How does an antibody grip a small protein surface that mixes greasy side chains with charges and exposed backbone? It must cover the nonpolar parts while giving a partner to each polar group it buries. The target here is a CBS domain-containing protein from Haloquadratum walsbyi, and the binder is an antibody Fv.

Target: MSTPATYRDSTQLCLPCETVAEFRESLNEQFVITVVTGDDDCCIIGSPVEIESVTRFLVRRGVLTQ

Starting design: VH: DVQLKQSGSSLVQPSQSLSVTCTVSGFSGPHYYDHWVRQSPGKGLEWLGVILLGGNHNYNAAFISRLSITKDNSKSQVFFKMNSLQARDTAIYYCARKDIDTDEPTAMEYWGQGTSVTVSS VL: DIQVTQTPSSLSASLGGKVTITCKTSQDVSNYLAWYQHKPGKGPRLLIHYASNLQPGIPSRFSGSGSGRDYSFSISNLEPEDIATYYCLQYYGPLTFGGGTKLEIK

Computed backbone of the complex, before any changes:
């Protein structure tokens, strides 16, 4: 499991790695984020504003739920 | 008419834990963040953390070791827990909701009534 | 961590007058700055988001402006109901509030 403490002052959104991989190219093109691979999950890391925008992107594509 | 109703005031002994429940009604949006904020006597508002979608969260670094925010979507409830309280943690604690189905990121639109927490000396 | 410096800390003004409150951030927050009104016994009330966008139902005598690191909030035609403490909030990074401005009307 990744350690959020390494990315101080940022927000993370963790999803199954296969879900993140499906959108990785689009995410890197549209948002200022870093993807960190953990044991079970891949975490998308960025500012709170960027992560909110990423969340909206993923929700609209049906891969993230409340 | 959106209402965030918080559990009532509490008196807490030093080193004990605080638990506050926020129950939301009247909110129609499918996607939202729930934040927690406190106001200390003589001190302003202080952000504590947020629970995001998919079981994710972001906590203020000063509180990360003793803070837990969880939820039960089926009951429209958000749970705040903070451990190891001291006198400096005496404050009014608020839950607040922000709708994320907006054209641009916004701040928290809907707030609870506040829960007054006193930590005895 | 983004520091927010809000000035002044307190303010006294006359009915019908105008007041201006400022917030400076330690780095560019790209207009992700909000203004709140807070009265005792109630939760904070969001007035303005994205530096200048008035929330639904907020009177137009409230206004916000600014960009980058420098933001301003004004209330014109002051009314007795405007007695409150006002806070800015930056929400570009981990959320930080300004120190607050206590407004009194003489």
């Amino acid at each position: 499991m990744s350690t959020p403490a390494t990315y101080r002052d940022s927000t993370q959104l963790c999803l199954p790695c296969e879900t993140v991989a499906e959108f990785r190219e689009s995410l890197n093109e549209q948002f200022v984020i870093t993807v960190v691979t953990g044991d079970d999950d891949c975490c998308i890391i960025g500012s709170p504003v960027e992560i909110e925008s990423v969340t909206r992107f993923l929700v609209r594509r049906g891969v993230l739920t409340q | 008419d959106v209402q965030l109703k918080q559990s009532g005031s509490s008196l807490v002994q030093p080193s004990q834990s605080l638990s506050v429940t926020c129950t939301v009604s009247g909110f129609s949006g499918p996607h939202y963040y729930d934040h927690w904020v406190r106001q200390s006597p003589g001190k302003g508002l202080e952000w504590l953390g947020v629970i995001l979608l998919g079981g994710n969260h972001n906590y203020n670094a000063a509180f990360i070791s003793r803070l837990s925010i969880t939820k039960d979507n089926s009951k429209s409830q958000v749970f705040f827990k903070m451990n190891s309280l001291q006198a400096r943690d005496t404050a009014i604690y608020y839950c607040a909701r922000k709708d994320i189905d907006t054209d641009e990121p916004t701040a928290m639109e809907y707030w609870g009534q506040g829960t007054s927490v006193t930590v005895s000396s | 961590d983004i520091q927010v410096t809000q000035t002044p800390s307190s303010l006294s003004a006359s009915l019908g007058g105008k007041v201006t409150i400022t917030c400076k951030t330690s780095q560019d927050v790209s207009n992700y700055l909000a203004w709140y009104q807070h009265k005792p016994g109630k939760g904070p009330r969001l007035l303005i988001h994205y530096a200048s966008n008035l929330q639904p139902g907020i009177p137009s005598r409230f206004s916000g402006s600014g960009s980058g690191r420098d933001y301003s909030f004004s209330i014109s035609n002051l009314e007795p109901e405007d007695i409150a403490t006002y806070y800015c909030l930056q929400y570009y990074g981990p959320l930080t509030f300004g120190g607050g401005t206590k407004l009194e009307i003489k």

Every structure and outcome below is a computed prediction, and no affinity has been measured. Numbering is sequential along each chain, rather than by an antibody scheme. Binder residues carry VH or VL, and unprefixed residues belong to the target. Each candidate is built on the working design, the best so far, and compared with it.

## Candidate 1

VH H31→F replaces a CDR-H1 histidine lying against V59. VH G54→Q replaces a CDR-H2 glycine skimming L64, T65 and Q66, and VH D101→L a CDR-H3 aspartate with no lasting contact. Should we expect these edits to boost binding?

Result: Yes, a boost is predicted, and this becomes the working design. VH F31 covers V59, T65 and Q66, while VH L101 joins it at V59. VH Q54 rests against L64 and T65 and hydrogen-bonds to the T65 backbone. Better burial of this partly nonpolar patch probably helps, though no edit is tested alone.

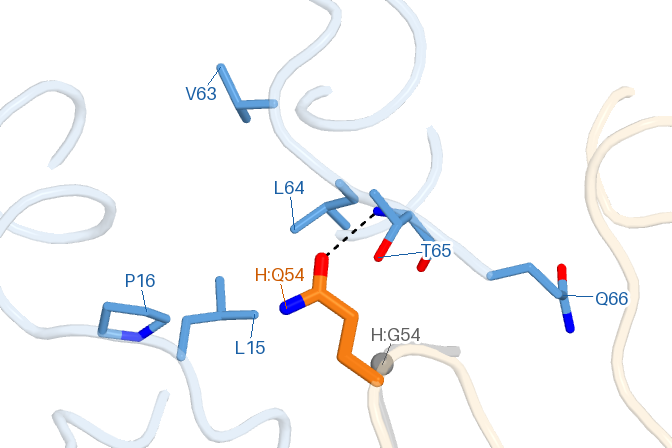
VH G54→Q near L64, T65 and Q66, with the old side chain gray, the new one orange and target residues blue. These views use one predicted model apiece and draw its polar contacts as dashes; the description keeps to bonds found in a majority of the models.

## Candidate 2

VH Q54→N shortens the side chain bonded to T65. VH N56→I replaces an asparagine that touches L13 and bonds to the C14 backbone, and VH I100→W enlarges a residue whose backbone bonds to R56. Is this a worse binder?

Result: Yes, it is predicted to bind far worse. No reliable pose emerges, so the cause is uncertain, although isoleucine cannot supply asparagine's side-chain hydrogen bond.

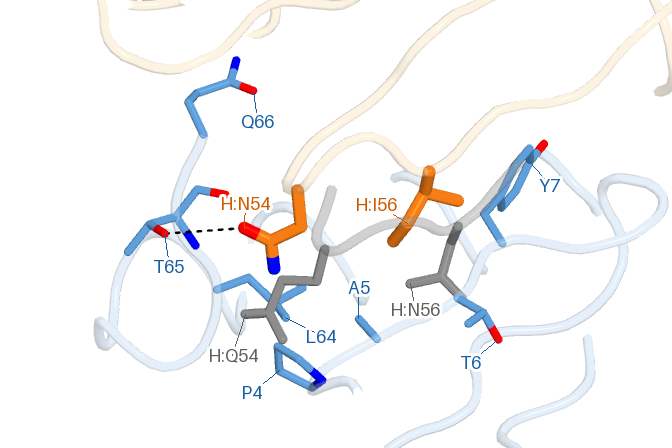
VH Q54→N and VH N56→I, with Y7, L64, T65 and Q66.

## Candidate 3

VH F31→N and VH Q54→A shrink residues covering V59 and L64 through Q66. VH N58→H replaces a hydrogen-bond partner of T11. What is the effect on binding?

Result: Unfavorable: predicted binding suffers. VH N31 only grazes V59, VH A54 loses contact, and VH H58 turns to D9 and S10. Framework residues VH K71 and VH N73 lose their bonds to the Q66 backbone. A looser hold on the target's tail is a likely cause.

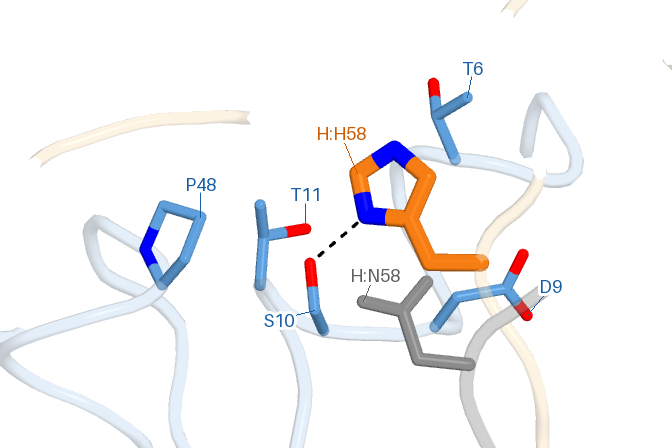
VH N58→H near D9, S10 and T11.

## Candidate 4

VH L53→M alters a leucine nestled against T55, L64 and Q66. VH N58→I removes the amide bonded to T11, and VL G93→D adds charge at a glycine skimming P48. What is the binding verdict?

Result: Unfavorable: much weaker binding is predicted. VH M53 misses L64, VH I58 touches T11 without bonding, and VL D93 gains nothing. VH Y32 also releases Q66, and VH Y33 loses its hydrogen bond to T55, suggesting that the disturbance spreads into CDR-H1.

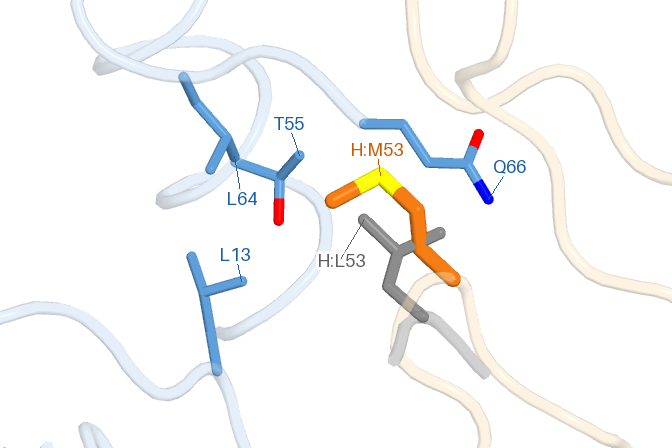
VH L53→M near L13, T55, L64 and Q66, with the old binder laid onto the new pose.

## Candidate 5

VH P30→E replaces a proline that brushes Q66, and VH G55→D a glycine with no lasting contact. How does this variant bind compared with the working design?

Result: It is predicted to bind more tightly and becomes the working design. Neither acid adds a contact, but VH Q54 now reaches L15 and gains a hydrogen bond to the T65 side chain. The benefit may come indirectly through loop shape.

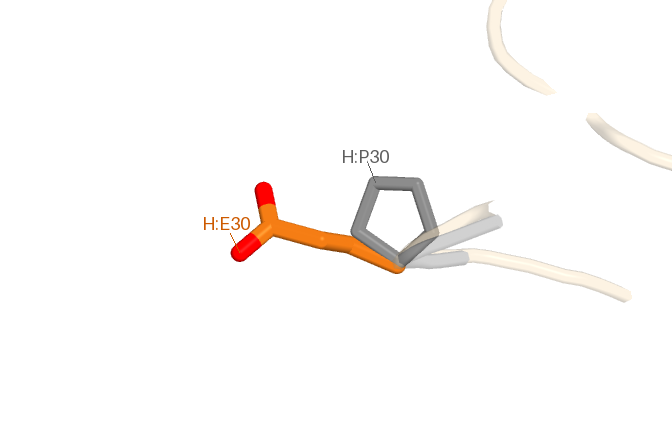
VH P30→E, with no target residue close enough to be drawn.

## Candidate 6

VH Y32→T removes a ring lying against Q66, VH L101→I reshapes a contact with V59, and VL G93→F adds bulk near P48. Do these edits damage binding?

Result: They do; predicted binding suffers greatly. VH T32 hydrogen-bonds to Q66, VH I101 still meets V59, and VL F93 merely brushes P48. However, VH Q54 loses its recent gains and VH K71 releases Q66. The new polar contact may be a poor substitute for the ring.

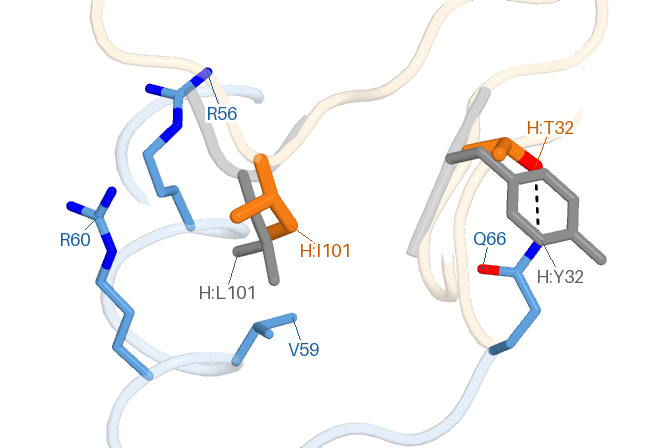
VH L101→I and VH Y32→T near R56, V59, R60 and Q66.

## Candidate 7

VH L53→E puts an acid where leucine meets T55, L64 and Q66. VH I100→E puts another where isoleucine lies against E52 and T55. Should we expect a boost?

Result: No, expect a steep decline. The pose is too uncertain to read contacts from. Burying a carboxylate beside L64 and bringing another toward E52 could both be costly.

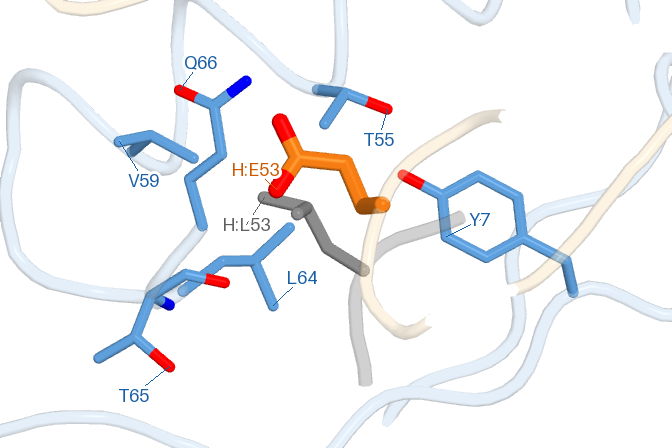
VH L53→E near T55, V59, L64 and Q66.

## Candidate 8

VH Y33→N replaces the tyrosine that leans on E52 and bonds to T55. VH I100→D changes another neighbor of E52, and VL P94→V a proline grazing S10 and P48. Is this a worse binder?

Result: Yes, far worse in the prediction, with no dependable pose. Asparagine probably lacks tyrosine's reach, and aspartate may repel E52, but their effects cannot be separated.

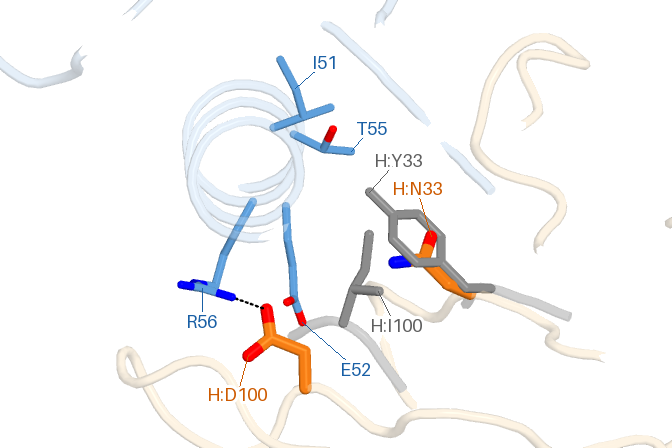
VH I100→D and VH Y33→N near I51, E52, T55 and R56.

## Candidate 9

VH L52→Y enlarges a residue skimming T11 and Q12. VL Y91→R puts a positive charge at a CDR-L3 position brushing V49. What is the effect on binding?

Result: Neutral: predicted binding is essentially unaltered, so the working design stays. VH Y52 bonds to T11, and salt bridges join VL R91 to E52 and VH D103 to R60. Meanwhile VH N58 loses its T11 bond, VH Q54 loosens, and VH K98 nears the like-charged R56. Gains and losses appear to cancel.

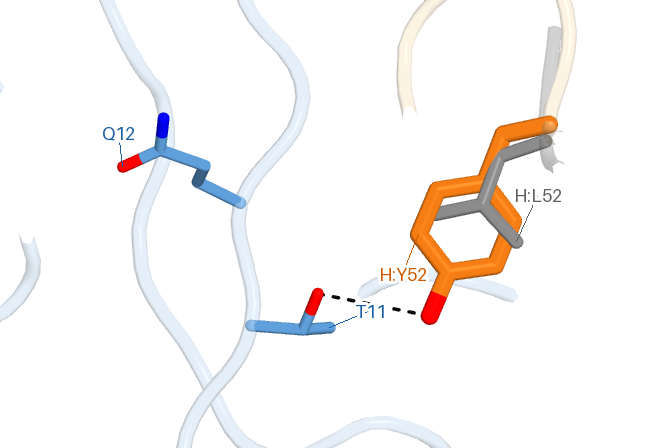
VH L52→Y near T11 and Q12.

## Candidate 10

VH F31→Y adds a hydroxyl to the ring covering V59, T65 and Q66. VH P105→F replaces a proline grazing E52 and R56, and VL Y91→K a tyrosine grazing V49. What is the verdict?

Result: Indifferent: no real change is predicted, and the edits are not kept. VH Y31 retains only V59, while the other new side chains hardly engage. A salt bridge from VH E104 to R56 may offset the losses, which include the bond from VH T102 to R56.

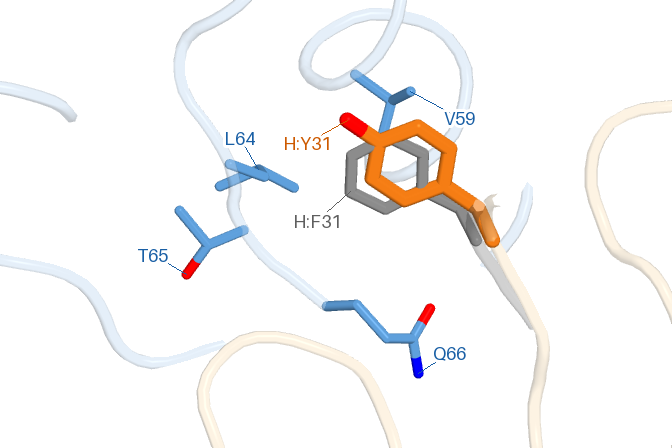
VH F31→Y near V59, L64, T65 and Q66.

## Candidate 11

VH F31→P, VH Y32→S and VH Y33→L remove the CDR-H1 rings that meet V59, T65, Q66, E52 and T55. How does this variant bind by comparison?

Result: It is predicted to bind more weakly. VH P31 keeps V59 and Q66, and VH S32 bonds to Q66. VH L33 still touches E52 but has no hydroxyl for T55. That loss, with weakened bonding at VH Q54 and VH K71, plausibly outweighs a new salt bridge to R60.

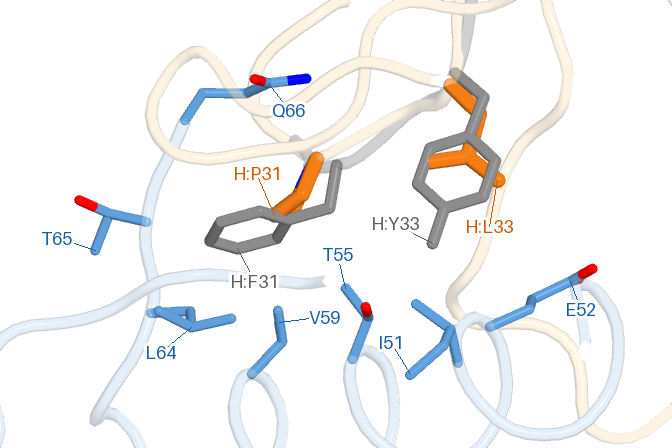
VH F31→P and VH Y33→L near E52, T55, V59 and Q66.

## Candidate 12

VH L101→Q and VL Y32→R put polar groups where the old residues cover V59 and V49, respectively. VL G93→P stiffens the loop near P48. Do these edits damage binding?

Result: They do, severely, in the prediction. VL R32 forms a salt bridge with E52 and VL P93 meets S10 and P48, but the binder shifts. VH Q101 scarcely reaches V59, and VH Y33 loses both E52 and T55. Trading nonpolar cover for an ion pair seems a poor exchange here.

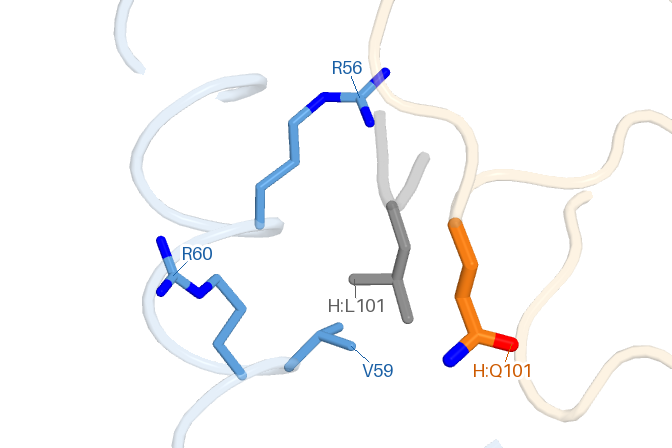
VH L101→Q near R56, V59 and R60.

## Candidate 13

VH F31→V shrinks the cover over V59, T65 and Q66. VH Y33→P removes the partner of E52 and T55, and VH L53→Y enlarges the residue against T55, L64 and Q66. Should we expect a boost?

Result: No, expect a large decline. VH V31 keeps V59 and Q66, but VH P33 loses contact and VH Y53 lies against L13 and L64 in a shifted pose. Neither holds T55, and VH Y32 releases Q66. The larger ring may not fit the leucine's space.

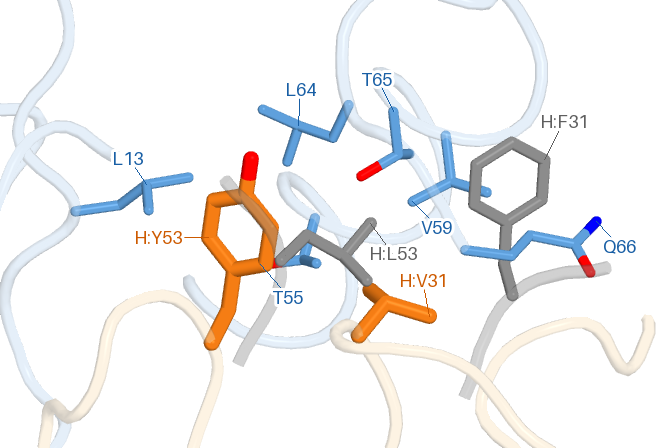
VH L53→Y and VH F31→V near L13, T55, V59, L64 and Q66.

## Candidate 14

VH Y32→K replaces the ring against Q66, VH L101→W enlarges the contact with V59, and VL Y92→D replaces a ring against V49. Is this a worse binder?

Result: Yes, much worse binding is predicted, and no trustworthy pose is found. Charges in place of contacting rings are a plausible cause, as is crowding by tryptophan.

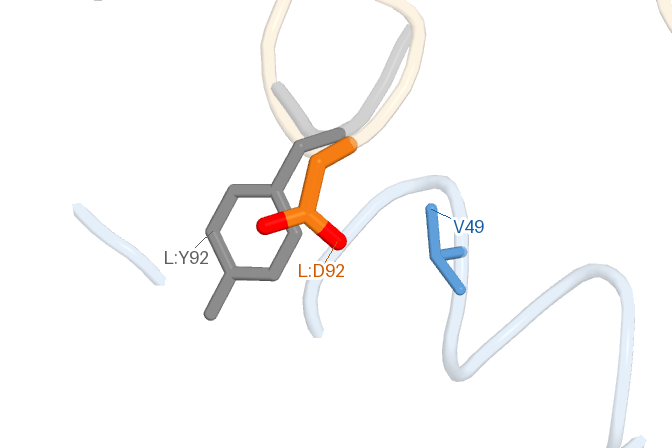
VL Y92→D near V49, with the variant laid onto the earlier design's pose.

## Candidate 15

VH I100→L reshapes the residue against E52 and T55. VH T102→H replaces one whose backbone bonds to R56, and VH P105→R a proline grazing E52 and R56. What is the effect on binding?

Result: Neutral: predicted binding is about the same, and the working design stays. VH L100 preserves the old contacts and also lies against R56. VH H102 and VH R105 make no lasting contact, but the VH E104 backbone now bonds to R56, apparently compensating.

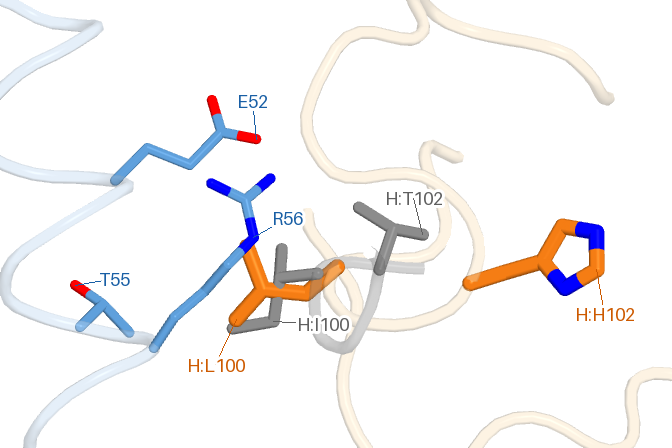
VH I100→L and VH T102→H near E52, T55 and R56.

## Candidate 16

VH E30→I changes a residue brushing Q66, and VH F31→H restores histidine over V59, T65 and Q66. VH K98→G removes a salt bridge to E52. What is the verdict?

Result: Unfavorable: far weaker binding is predicted, without a credible pose. The starting design docks with VH H31, so suspicion falls more on leaving E52 without its lysine, though that edit is not isolated.

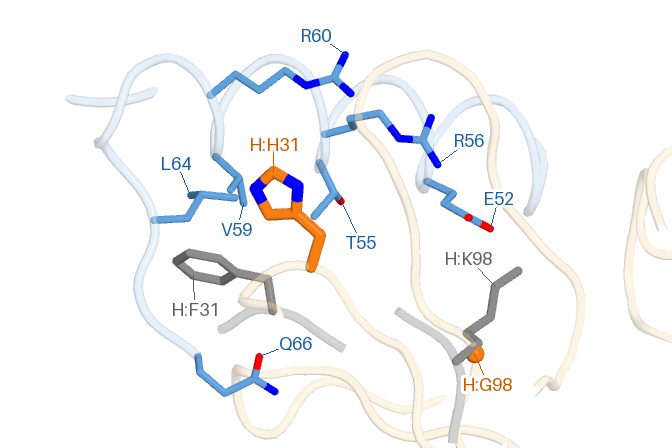
VH F31→H and VH K98→G near E52, T55, V59 and Q66, with the variant laid onto the earlier design's pose.

## Candidate 17

VH N58→H replaces the asparagine bonded to T11, VH P105→L the proline grazing E52 and R56, and VL L95→P a leucine with no lasting contact. How does this variant bind by comparison?

Result: It is predicted to bind more tightly and becomes the working design. VH H58 keeps the T11 bond and adds close contact, while VH L105 settles against V49, E52 and R56. VL P95 stays clear, but neighboring VL P94 closes on P48, and the VH D103 backbone bonds to R56. A snugger fit probably helps, with the credit unresolved.

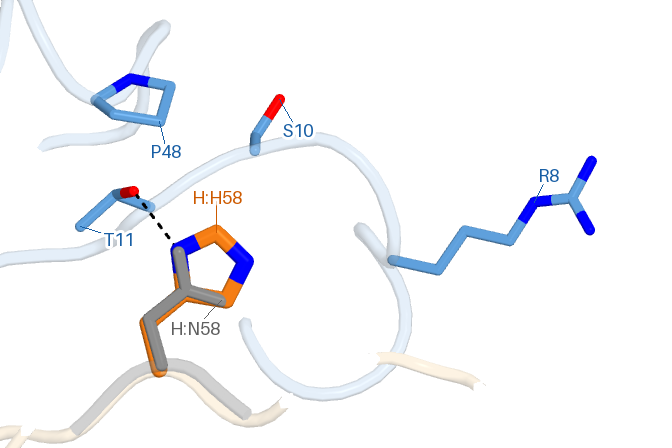
VH N58→H near R8, S10, T11 and P48.

## Candidate 18

VH F31→M replaces the ring over V59, T65 and Q66. VH Y32→F removes a hydroxyl from the ring against Q66, and VH Y33→T shortens the partner of E52 and T55. Do these edits damage binding?

Result: They do; predicted binding falls sharply. VH M31 and VH F32 preserve their contacts, whereas VH T33 makes none that last. Losing that tyrosine is the likeliest cause, although bonds from VH K71 to Q66 and VH D103 to R56 also disappear.

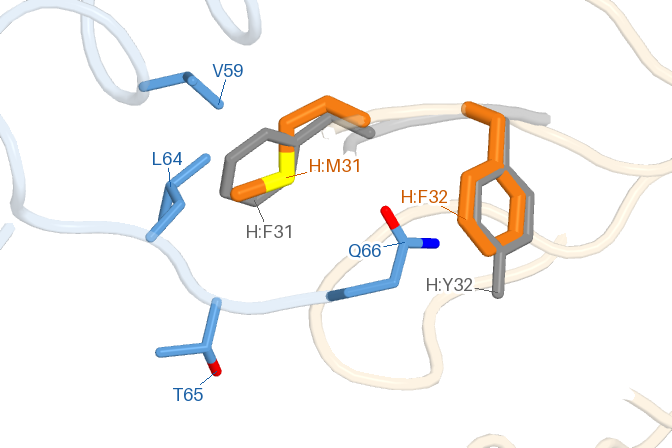
VH F31→M and VH Y32→F near V59, L64, T65 and Q66.

## What this target wants

The best design is candidate 17, with a confidently modelled interface and far better predicted binding than the start. It carries VH H31→F, VH G54→Q and VH D101→L from candidate 1, VH P30→E and VH G55→D from candidate 5, and its own VH N58→H, VH P105→L and VL L95→P.

Final design: VH: DVQLKQSGSSLVQPSQSLSVTCTVSGFSGEFYYDHWVRQSPGKGLEWLGVILLQDNHHYNAAFISRLSITKDNSKSQVFFKMNSLQARDTAIYYCARKDILTDELTAMEYWGQGTSVTVSS VL: DIQVTQTPSSLSASLGGKVTITCKTSQDVSNYLAWYQHKPGKGPRLLIHYASNLQPGIPSRFSGSGSGRDYSFSISNLEPEDIATYYCLQYYGPPTFGGGTKLEIK

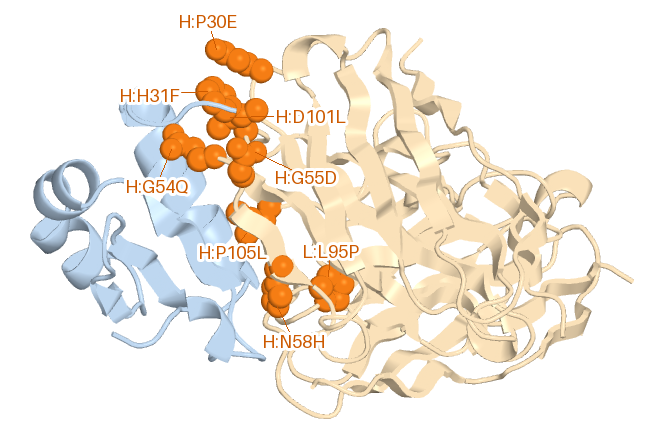
The whole final complex, with the target pale blue, the binder pale orange and side chains that differ from the start as orange spheres.

On the target's helix, the predictions favor tyrosine at VH 33 for E52 and T55, lysine at VH 98 for E52, an aliphatic residue at VH 100, and CDR-H3 backbone bonds to R56. They favor nonpolar cover for the valines: VH F31 and VH L101 over V59, and VH L105, VL Y32 and VL Y92 around V49.

At the tail, they favor leucine at VH 53 against L64, glutamine at VH 54 for T65, and a ring at VH 32 against Q66, backed by hydrogen bonds from VH K71 and VH N73. Along the strand, they favor side chains that hydrogen-bond, with VH N56 at the C14 backbone and VH H58 at T11.

Because the edits come in groups, these preferences are inferences. The predictions argue against acids at VH 53 or VH 100, charges replacing the rings at V49, and extra salt bridges bought at the cost of existing contacts. Above all, avoid losing the bond from VH Y33 to T55: every candidate seen to give it up is predicted to bind worse.